Side-chain replacements in an antibody Fv directed at a HicB family antitoxin

The binder covers one face of a helix, together with a neighbouring strand, on a HicB family antitoxin from a type II toxin-antitoxin system. This surface mixes small and nonpolar residues with several charged ones.

Target: MYKFMIVLEQTGRGYSAYSPDLPGCVATGSTKEETEQNMYGAIEMHIKGLLEDDLPIPKSRTSSEYVVFKCHAQQIA

Starting Fv: VH: QVQLQQSGPRLVRPSQTLSLTCAISGDSIKRVRYLWSWIRQSPSRGLEWLGRTMVLSSIYNYYAVSVKSRITVNPDTSRNQFTLQLNSVTPEDTALYYCARGRYTLGGSATFDYWGQGTLVTVSS VL: QSALTQPASVSGSPGQSITISCTGTSSDDGEYSYVSWYQQHPDKAPKVLLYDVSKRASGVSSRFSGSKSGNTASLTISGLQAEDQADYHCSSFAPNFSQVFGGGTKLTVL

Backbone model:
């Protein structure tokens, strides 16, 4: 069982996705859901290709965090 | 060694469903790194990729935007073949239809290295 | 989906070199799309010549070479022979697993 983070980015024509641990493994789509599905297919093909070639699978070494901080507009001058 | 053999009707009436079959010998439809496509050719449109299937742990299907609402590509792993269904055809769907094997390489390329013999499908009343 | 633009026809004399261009429009991921080239003789299915821009398929003569600069890929045929008279198609693959073909180029050997 392999686990990889994916990052979805909104573009002018839809969405793109990549995985920080899988260089060159990318996908696009017109919706977020389509892009996720295409990315899942791309990752599976990539990983199974590496396994067939007896090549090492990259380790999942990334994580993400949201940082929440307050930034208030100046009220009433 | 790898051979793609096409079959299916050559005349289809407007509004009906065009159905073609591609039988694979010398390879497996489940082979990693291969995508199985339908491509058609007409004088007005040239070569046009219609869709493909990729058979891994799951079945992944991908369709050209121009036909996405009407097309289905179905793999049949037990018979080592895949089918094209194109619904609601019009005379504009008249074309020479090919199936083809696409070899996928890392970095996102797919190259059609084996092609079926072609099936000329006429859509006419 | 972006189309690939090829010249409709190209001609050359035996022994000469000719080049066929394949130009895509700038789209979201054009730089990650690799180009392949196919030769098609009359009444036959296409056959792959080049893949990944410049790599020759098995059994393809070194007279066939490919390159890409920006959004334009090129197929060059050196030492032109009568048997090279055919239609030539370019194709590219996109990260959404879609594919496009150019309109095709008819090569006439004079």
């Amino acid at each position: 069982m392999y686990k990889f983070m994916i990052v979805l980015e909104q573009t002018g024509r839809g969405y793109s996705a990549y995985s920080p641990d899988l260089p060159g493994c990318v996908a696009t789509g017109s919706t977020k859901e389509e892009t996720e599905q295409n990315m899942y297919g791309a990752i599976e093909m990539h990983i199974k290709g590496l396994l067939e070639d007896d090549l090492p699978i990259p380790k999942s070494r990334t994580s993400s965090e949201y940082v929440v901080f307050k930034c208030h507009a100046q009220q009433i001058a | 060694q790898v051979q793609l053999q096409q079959s299916g009707p050559r005349l289809v009436r407007p509004s009906q469903t065009l159905s073609l079959t591609c039988a694979i010998s010398g390879d497996s439809i489940k082979r990693v790194r291969y995508l199985w496509s339908w491509i058609r050719q007409s004088p007005s449109r040239g070569l046009e990729w219609l869709g493909r299937t990729m058979v891994l742990s799951s079945i992944y299907n991908y369709y050209a935007v121009s036909v996405k609402s009407r097309i289905t590509v179905n793999p049949d792993t037990s018979r080592n073949q895949f089918t094209l269904q194109l619904n609601s055809v019009t005379p504009e769907d008249t074309a020479l239809y090919y199936c083809a094997r696409g070899r996928y390489t890392l970095g996102g390329s797919a190259t059609f290295d084996y092609w079926g013999q072609g099936t000329l499908v006429t859509v006419s009343s | 989906q972006s189309a690939l633009t090829q010249p409709a026809s190209v001609s050359g004399s035996p022994g000469q070199s000719i080049t066929i261009s394949c130009t895509g429009t700038s789209s979201d991921d054009g730089e990650y799309s690799y180009v392949s080239w196919y030769q098609q003789h009359p009444d036959k299915a296409p056959k792959v010549l080049l893949y990944d821009v410049s790599k020759r398929a098995s059994g393809v003569s070194s007279r066939f070479s490919g390159s890409k600069s920006g959004n334009t890929a090129s197929l060059t045929i050196s030492g032109l022979q009568a048997e090279d008279q055919a239609d030539y198609h370019c194709s590219s693959f996109a990260p959404n697993f879609s594919q496009v073909f150019g309109g095709g180029t008819k090569l006439t050997v004079l």

All structures and binding effects described here are computed, and none is measured. Numbering is sequential along each chain and follows no antibody scheme. Binder residues are marked heavy or light; all others belong to the target. Each candidate is made from and compared with the baseline, the best design so far.

1. Heavy arginine 33 is changed to lysine and heavy glycine 108 to phenylalanine. The predicted outcome for binding is an improvement. In CDR-H1, the lysine keeps the salt bridge to Asp53 and still lies against Gly49, but loses the hydrogen bond to that glycine's backbone. In CDR-H3, the phenylalanine reaches Gly24 from a position that had no stable contact. The added nonpolar surface may explain the gain, although neither replacement is tested alone. Both enter the baseline.

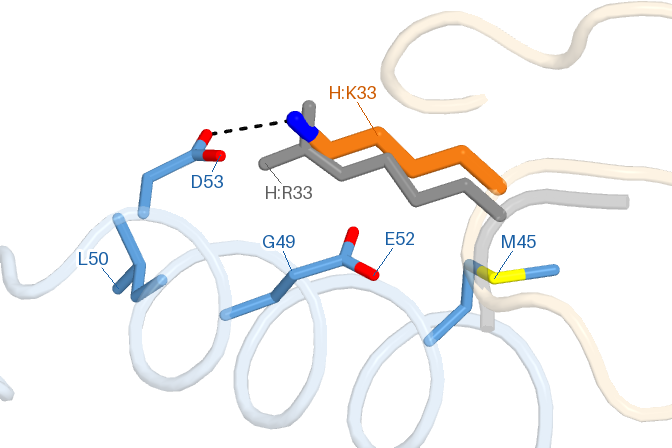
Heavy arginine 33 to lysine, with the old side chain gray, the new one orange, and target residues including Gly49 and Asp53 blue. Only one of the repeated predictions is pictured each time, with dashes for its possible hydrogen bonds; some don't hold up in repeat predictions, and the text doesn't count them.

2. Between the baseline and a candidate changing heavy methionine 54 to tyrosine, light tyrosine 34 to serine and light serine 98 to tyrosine, the better predicted binder is the baseline. Heavy Tyr54 retains Met45 but exchanges packing against Gly41 for a hydrogen bond to its backbone. Neither light position makes steady contact, before or after. The binder shifts, gaining contacts with Glu34 and Asn38 while losing others with Gly24, His46 and Lys48, perhaps because the rigid ring fits less easily than methionine.

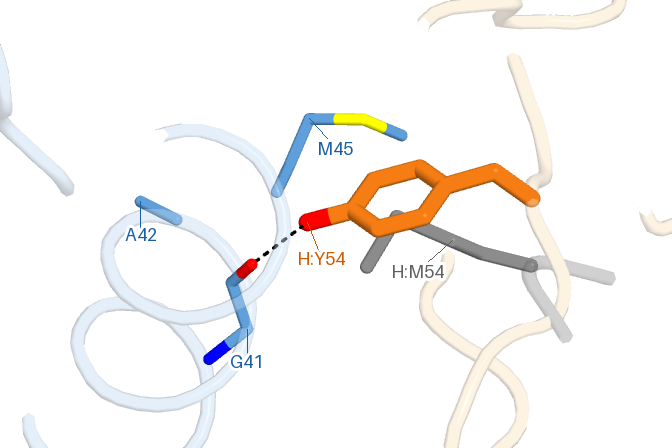
Heavy methionine 54 to tyrosine, beside target Gly41, Ala42 and Met45.

3. The replacements are heavy valine 32 to lysine, heavy leucine 56 to arginine and heavy serine 57 to histidine. The modelled hold on the target is far looser. Previously all three residues contacted Lys48, the leucine also covered Glu44 and Met45, and the serine hydrogen-bonded to Glu44. The candidate cannot be placed reliably, so repulsion between Lys48 and the new positive charges is only an inference.

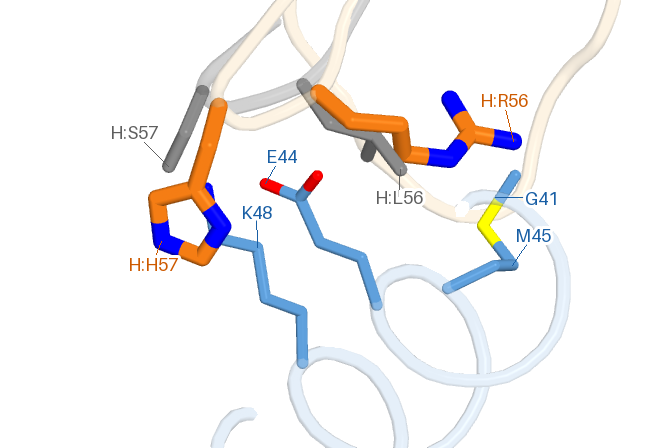
Heavy serine 57 to histidine and leucine 56 to arginine, overlaid on the earlier pose near target Glu44 and Lys48.

4. With heavy leucine 56 to threonine, heavy serine 57 to arginine and heavy serine 58 to methionine, predicted engagement is far worse than the baseline's. No dependable pose emerges. Heavy Ser58 only grazed Glu44, so the likelier causes are loss of the leucine's packing and of the heavy Ser57 hydroxyl, which bonded to Glu44 and Lys48.

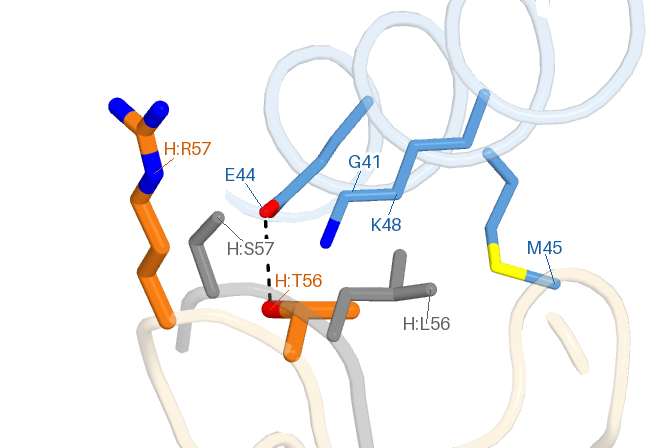
Heavy leucine 56 to threonine and serine 57 to arginine, near target Glu44, Met45 and Lys48.

5. With heavy tyrosine 34 to isoleucine, heavy serine 57 to glycine and light proline 95 to threonine, the Fv is expected to bind far less tightly. Heavy position 34 stays at the fringe of Met45, and light Thr95 trades packing against Thr28 for an extra hydrogen bond to it. Heavy Gly57 keeps the backbone bond to Glu44 but lacks the side-chain bonds to Glu44 and Lys48, a plausible cost. Heavy Leu106 also loses His46.

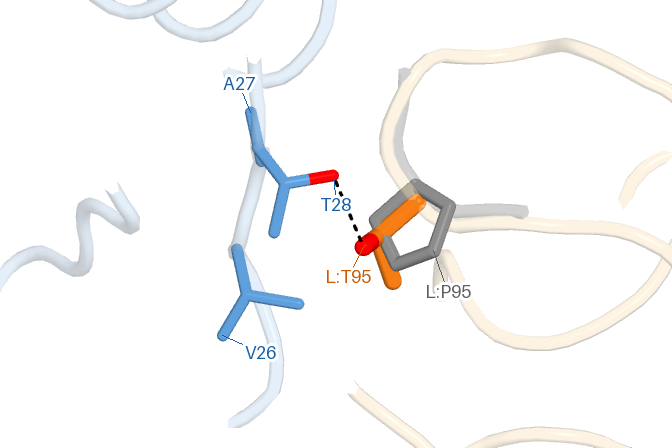
Light proline 95 to threonine, beside target Val26, Ala27 and Thr28.

6. Heavy lysine 30 is changed to threonine, heavy phenylalanine 112 to isoleucine and light glutamine 99 to phenylalanine. Computed binding improves. None of these positions steadily touches the target in either form, so the effect is probably indirect. The pose shifts: heavy Tyr104 gains packing and a hydrogen bond with His46, and heavy Lys68 in the framework pairs with Glu34. Heavy Ser57 gives up Lys48, and light Pro95 loses Ala27 and its backbone bond to Thr28. All three replacements join the baseline.

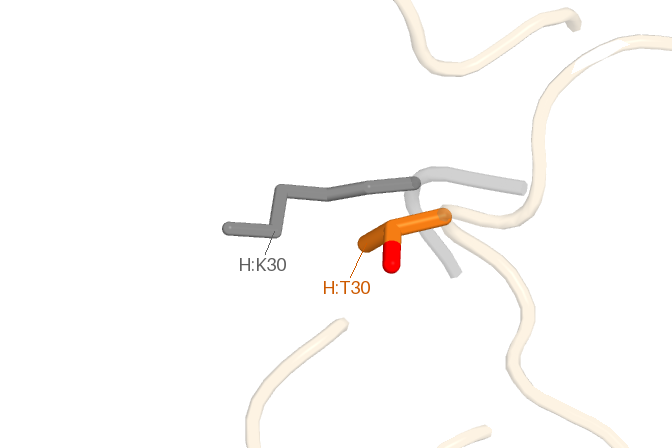
Heavy lysine 30 to threonine, with no target residue near enough to draw.

7. Between the baseline and a candidate changing heavy leucine 56 to tyrosine and light asparagine 96 to valine, the baseline is predicted to bind far better. The tyrosine covers Glu44 and Met45 as leucine did. In CDR-L3, the valine rests against Ala27 and Asn38 but loses asparagine's hydrogen bonds to the backbone and side chain of Thr28. That loss may matter most, though heavy Leu106 also parts from His46 and Gly49.

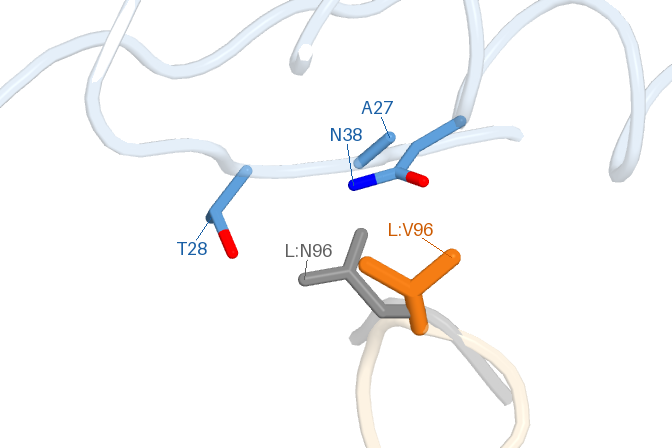
Light asparagine 96 to valine, beside target Ala27, Thr28 and Asn38.

8. The replacements are heavy serine 57 to arginine, heavy phenylalanine 108 to glutamine and light asparagine 96 to histidine. The predicted hold is much looser. Three sites change together: the hydrogen bonding to Glu44, the ring's packing against Leu22, Gly24, Cys25 and His46, and the bonds to Thr28. Without a trustworthy new pose, their contributions remain unclear.

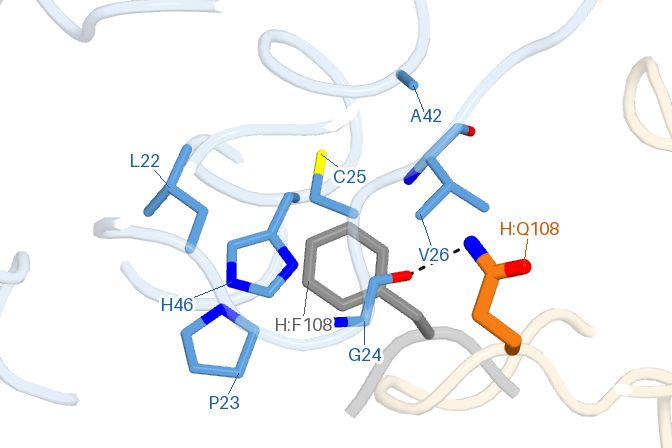
Heavy phenylalanine 108 to glutamine, near target Leu22, Gly24, Cys25 and His46.

9. With heavy tyrosine 34 to threonine, heavy leucine 106 to phenylalanine and light phenylalanine 97 to tyrosine, modelled engagement is worse than the baseline's. Heavy position 34 still skims Met45, and light Tyr97 preserves packing against Ala42 and Met45. Heavy Phe106 keeps His46 and Leu50 but loses Gly49. Nearby, heavy Tyr104 loses His46 and heavy Phe108 loses Leu22, suggesting that another ring crowds CDR-H3.

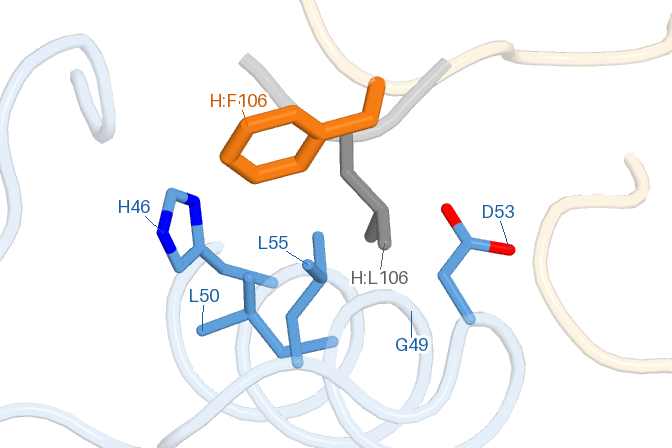
Heavy leucine 106 to phenylalanine, beside target His46, Gly49 and Leu50.

10. With heavy lysine 33 to alanine and heavy phenylalanine 108 to valine, the Fv is expected to bind much less tightly. Alanine forfeits the Asp53 salt bridge and Gly49 packing, merely brushing Met45. Valine keeps none of the ring's contacts around Gly24, and heavy Tyr104 also releases His46. Both new side chains appear too short to reach their former partners.

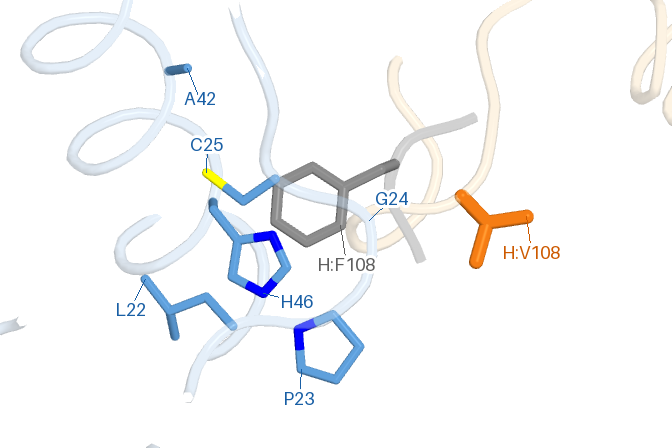
Heavy phenylalanine 108 to valine, with target Leu22, Gly24, Cys25 and His46.

11. Heavy leucine 56 is changed to valine, heavy tyrosine 60 to alanine and heavy tyrosine 104 to phenylalanine. The predicted outcome is a large decline, with no reliable pose. The replacements shorten the side chain over Glu44 and Met45, remove a ring from Tyr40 and Gly41, and delete hydroxyls that bonded to Glu44 and His46. Any of these losses could contribute.

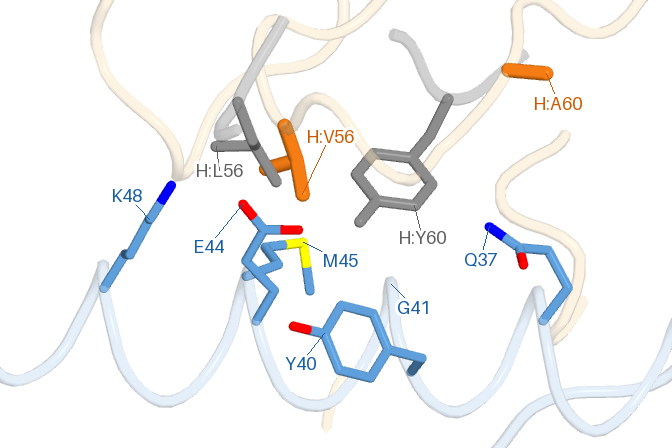
Heavy leucine 56 to valine and tyrosine 60 to alanine, near target Tyr40, Glu44 and Met45.

12. Between the baseline and a candidate changing heavy tyrosine 104 to leucine and light proline 95 to leucine, the better predicted binder is by far the baseline. The tyrosine lay against Met45 and His46, and the proline against Val26; the new contacts are too uncertain to describe. Leucine cannot supply the hydroxyl's bond to His46, and removing proline may loosen CDR-L3.

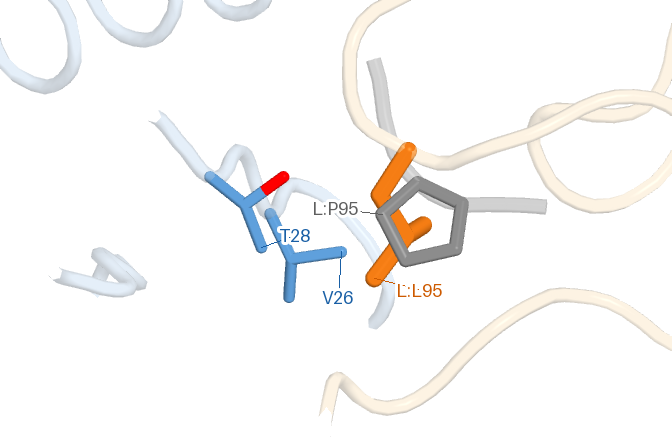
Light proline 95 to leucine, near target Val26 and Thr28.

13. The replacements are heavy phenylalanine 108 to leucine, light asparagine 96 to leucine and light phenylalanine 97 to glycine. The computed hold is far looser. In a shifted pose, heavy Leu108 meets only Val26. Light Leu96 exchanges the Thr28 bonds for a backbone bond to Asn38 and contact with Ala42, while light Gly97 loses the packing against Ala42 and Met45. New contacts elsewhere apparently do not compensate.

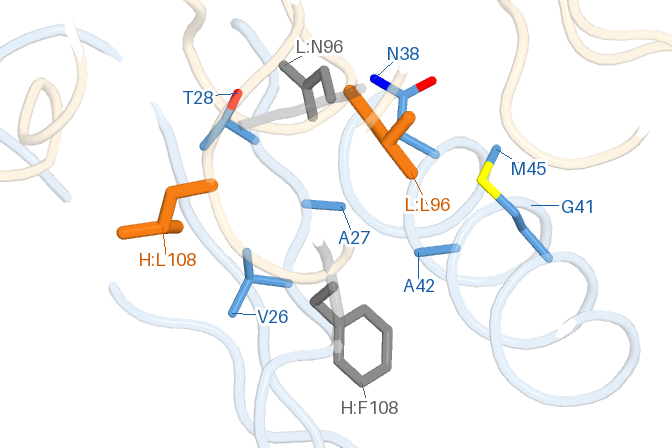
Light asparagine 96 and heavy phenylalanine 108, each to leucine, near target Val26, Thr28, Asn38 and Ala42.

14. With heavy isoleucine 59 to valine and light tyrosine 32 to phenylalanine, the target is predicted to be engaged about as well as by the baseline. Heavy position 59 has no stable contact either way. Light position 32 loses its contact with Val26, which therefore seems dispensable. The baseline is retained.

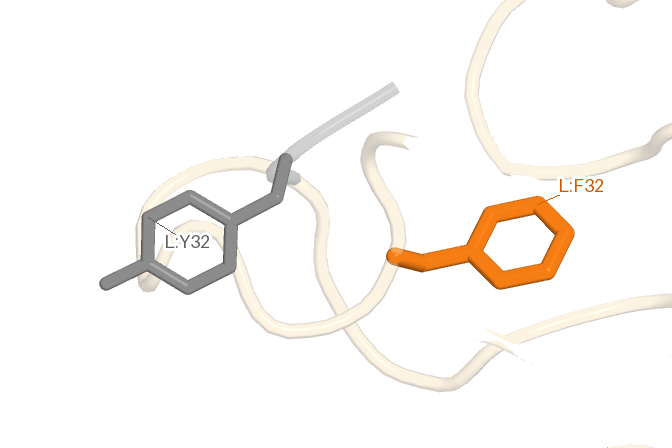
Light tyrosine 32 to phenylalanine, with the old binder overlaid on the new pose and no target residue near enough to draw.

15. With heavy tyrosine 60 to arginine, light proline 95 to glutamate and light phenylalanine 97 to leucine, the Fv is expected to bind less tightly. The arginine keeps Gly41 and bonds to Gln37, but abandons Tyr40 and Glu44. The glutamate keeps Val26 and adds Thr28, while the leucine reaches Ala42 but no longer Met45. Losing aromatic coverage of the helix may outweigh the additions.

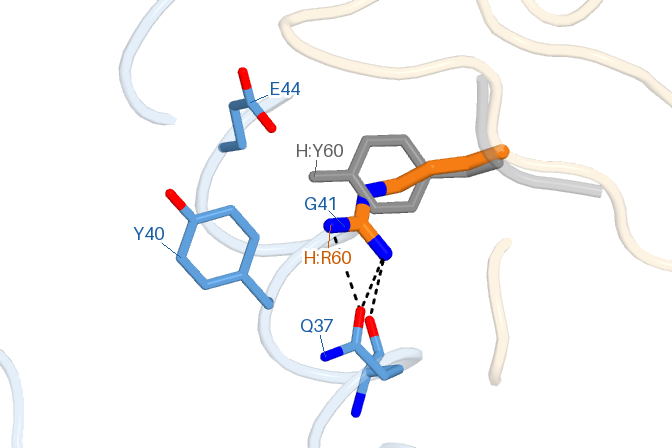
Heavy tyrosine 60 to arginine, beside target Gln37, Tyr40, Gly41 and Glu44.

16. Heavy leucine 56 is changed to tyrosine, heavy serine 57 to arginine and light asparagine 96 to serine. Predicted binding declines sharply, and the pose is unresolved. Two bulkier side chains may fit poorly over Glu44 and Met45, and serine may be too short to reproduce asparagine's bonds to Thr28.

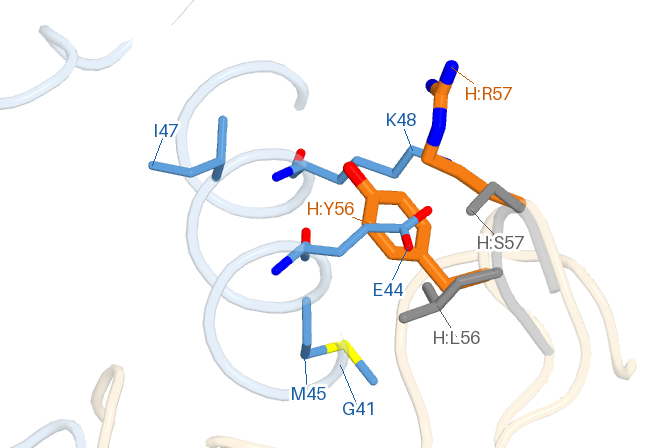
Heavy leucine 56 to tyrosine and serine 57 to arginine, overlaid on the earlier pose near target Glu44, Met45 and Lys48.

The best design is candidate 6, which has a confidently modelled interface and is predicted to bind far better than the starting Fv. It carries heavy Thr30, Lys33, Phe108 and Ile112, and light Phe99.

Final Fv: VH: QVQLQQSGPRLVRPSQTLSLTCAISGDSITRVKYLWSWIRQSPSRGLEWLGRTMVLSSIYNYYAVSVKSRITVNPDTSRNQFTLQLNSVTPEDTALYYCARGRYTLGFSATIDYWGQGTLVTVSS VL: QSALTQPASVSGSPGQSITISCTGTSSDDGEYSYVSWYQQHPDKAPKVLLYDVSKRASGVSSRFSGSKSGNTASLTISGLQAEDQADYHCSSFAPNFSFVFGGGTKLTVL

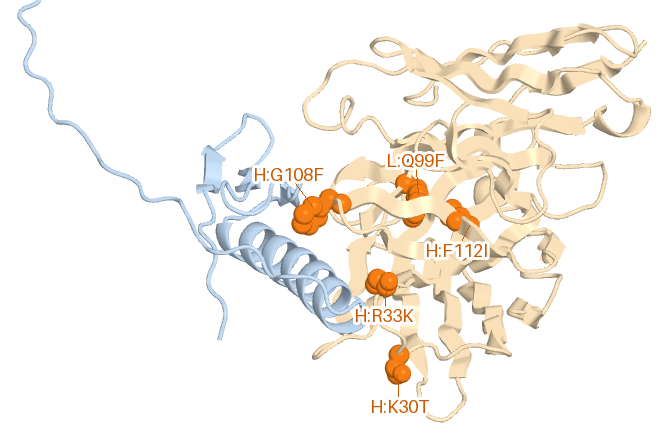
The final complex, with the target pale blue, the binder pale orange and side chains that differ from the start as orange spheres.

The predictions favor nonpolar coverage of the target helix from Tyr40 to Leu50, supplied by heavy Met54, Leu56 and Leu106 and light Phe97, with tyrosines at heavy 60 and 104 that both pack and hydrogen-bond. They also favor a large aromatic at heavy 108 against the target's Leu22 to Cys25 loop. The preferred polar partners are a small hydroxyl at heavy 57 for Glu44, an amide at light 96 for Thr28, and a positive charge at heavy 33 for Asp53.

They disfavor bulky or positive residues at heavy 57, smaller side chains in place of the central aromatics, and extra rings at heavy 54, 56 or 106. Because every candidate combines replacements, each positional preference remains an inference.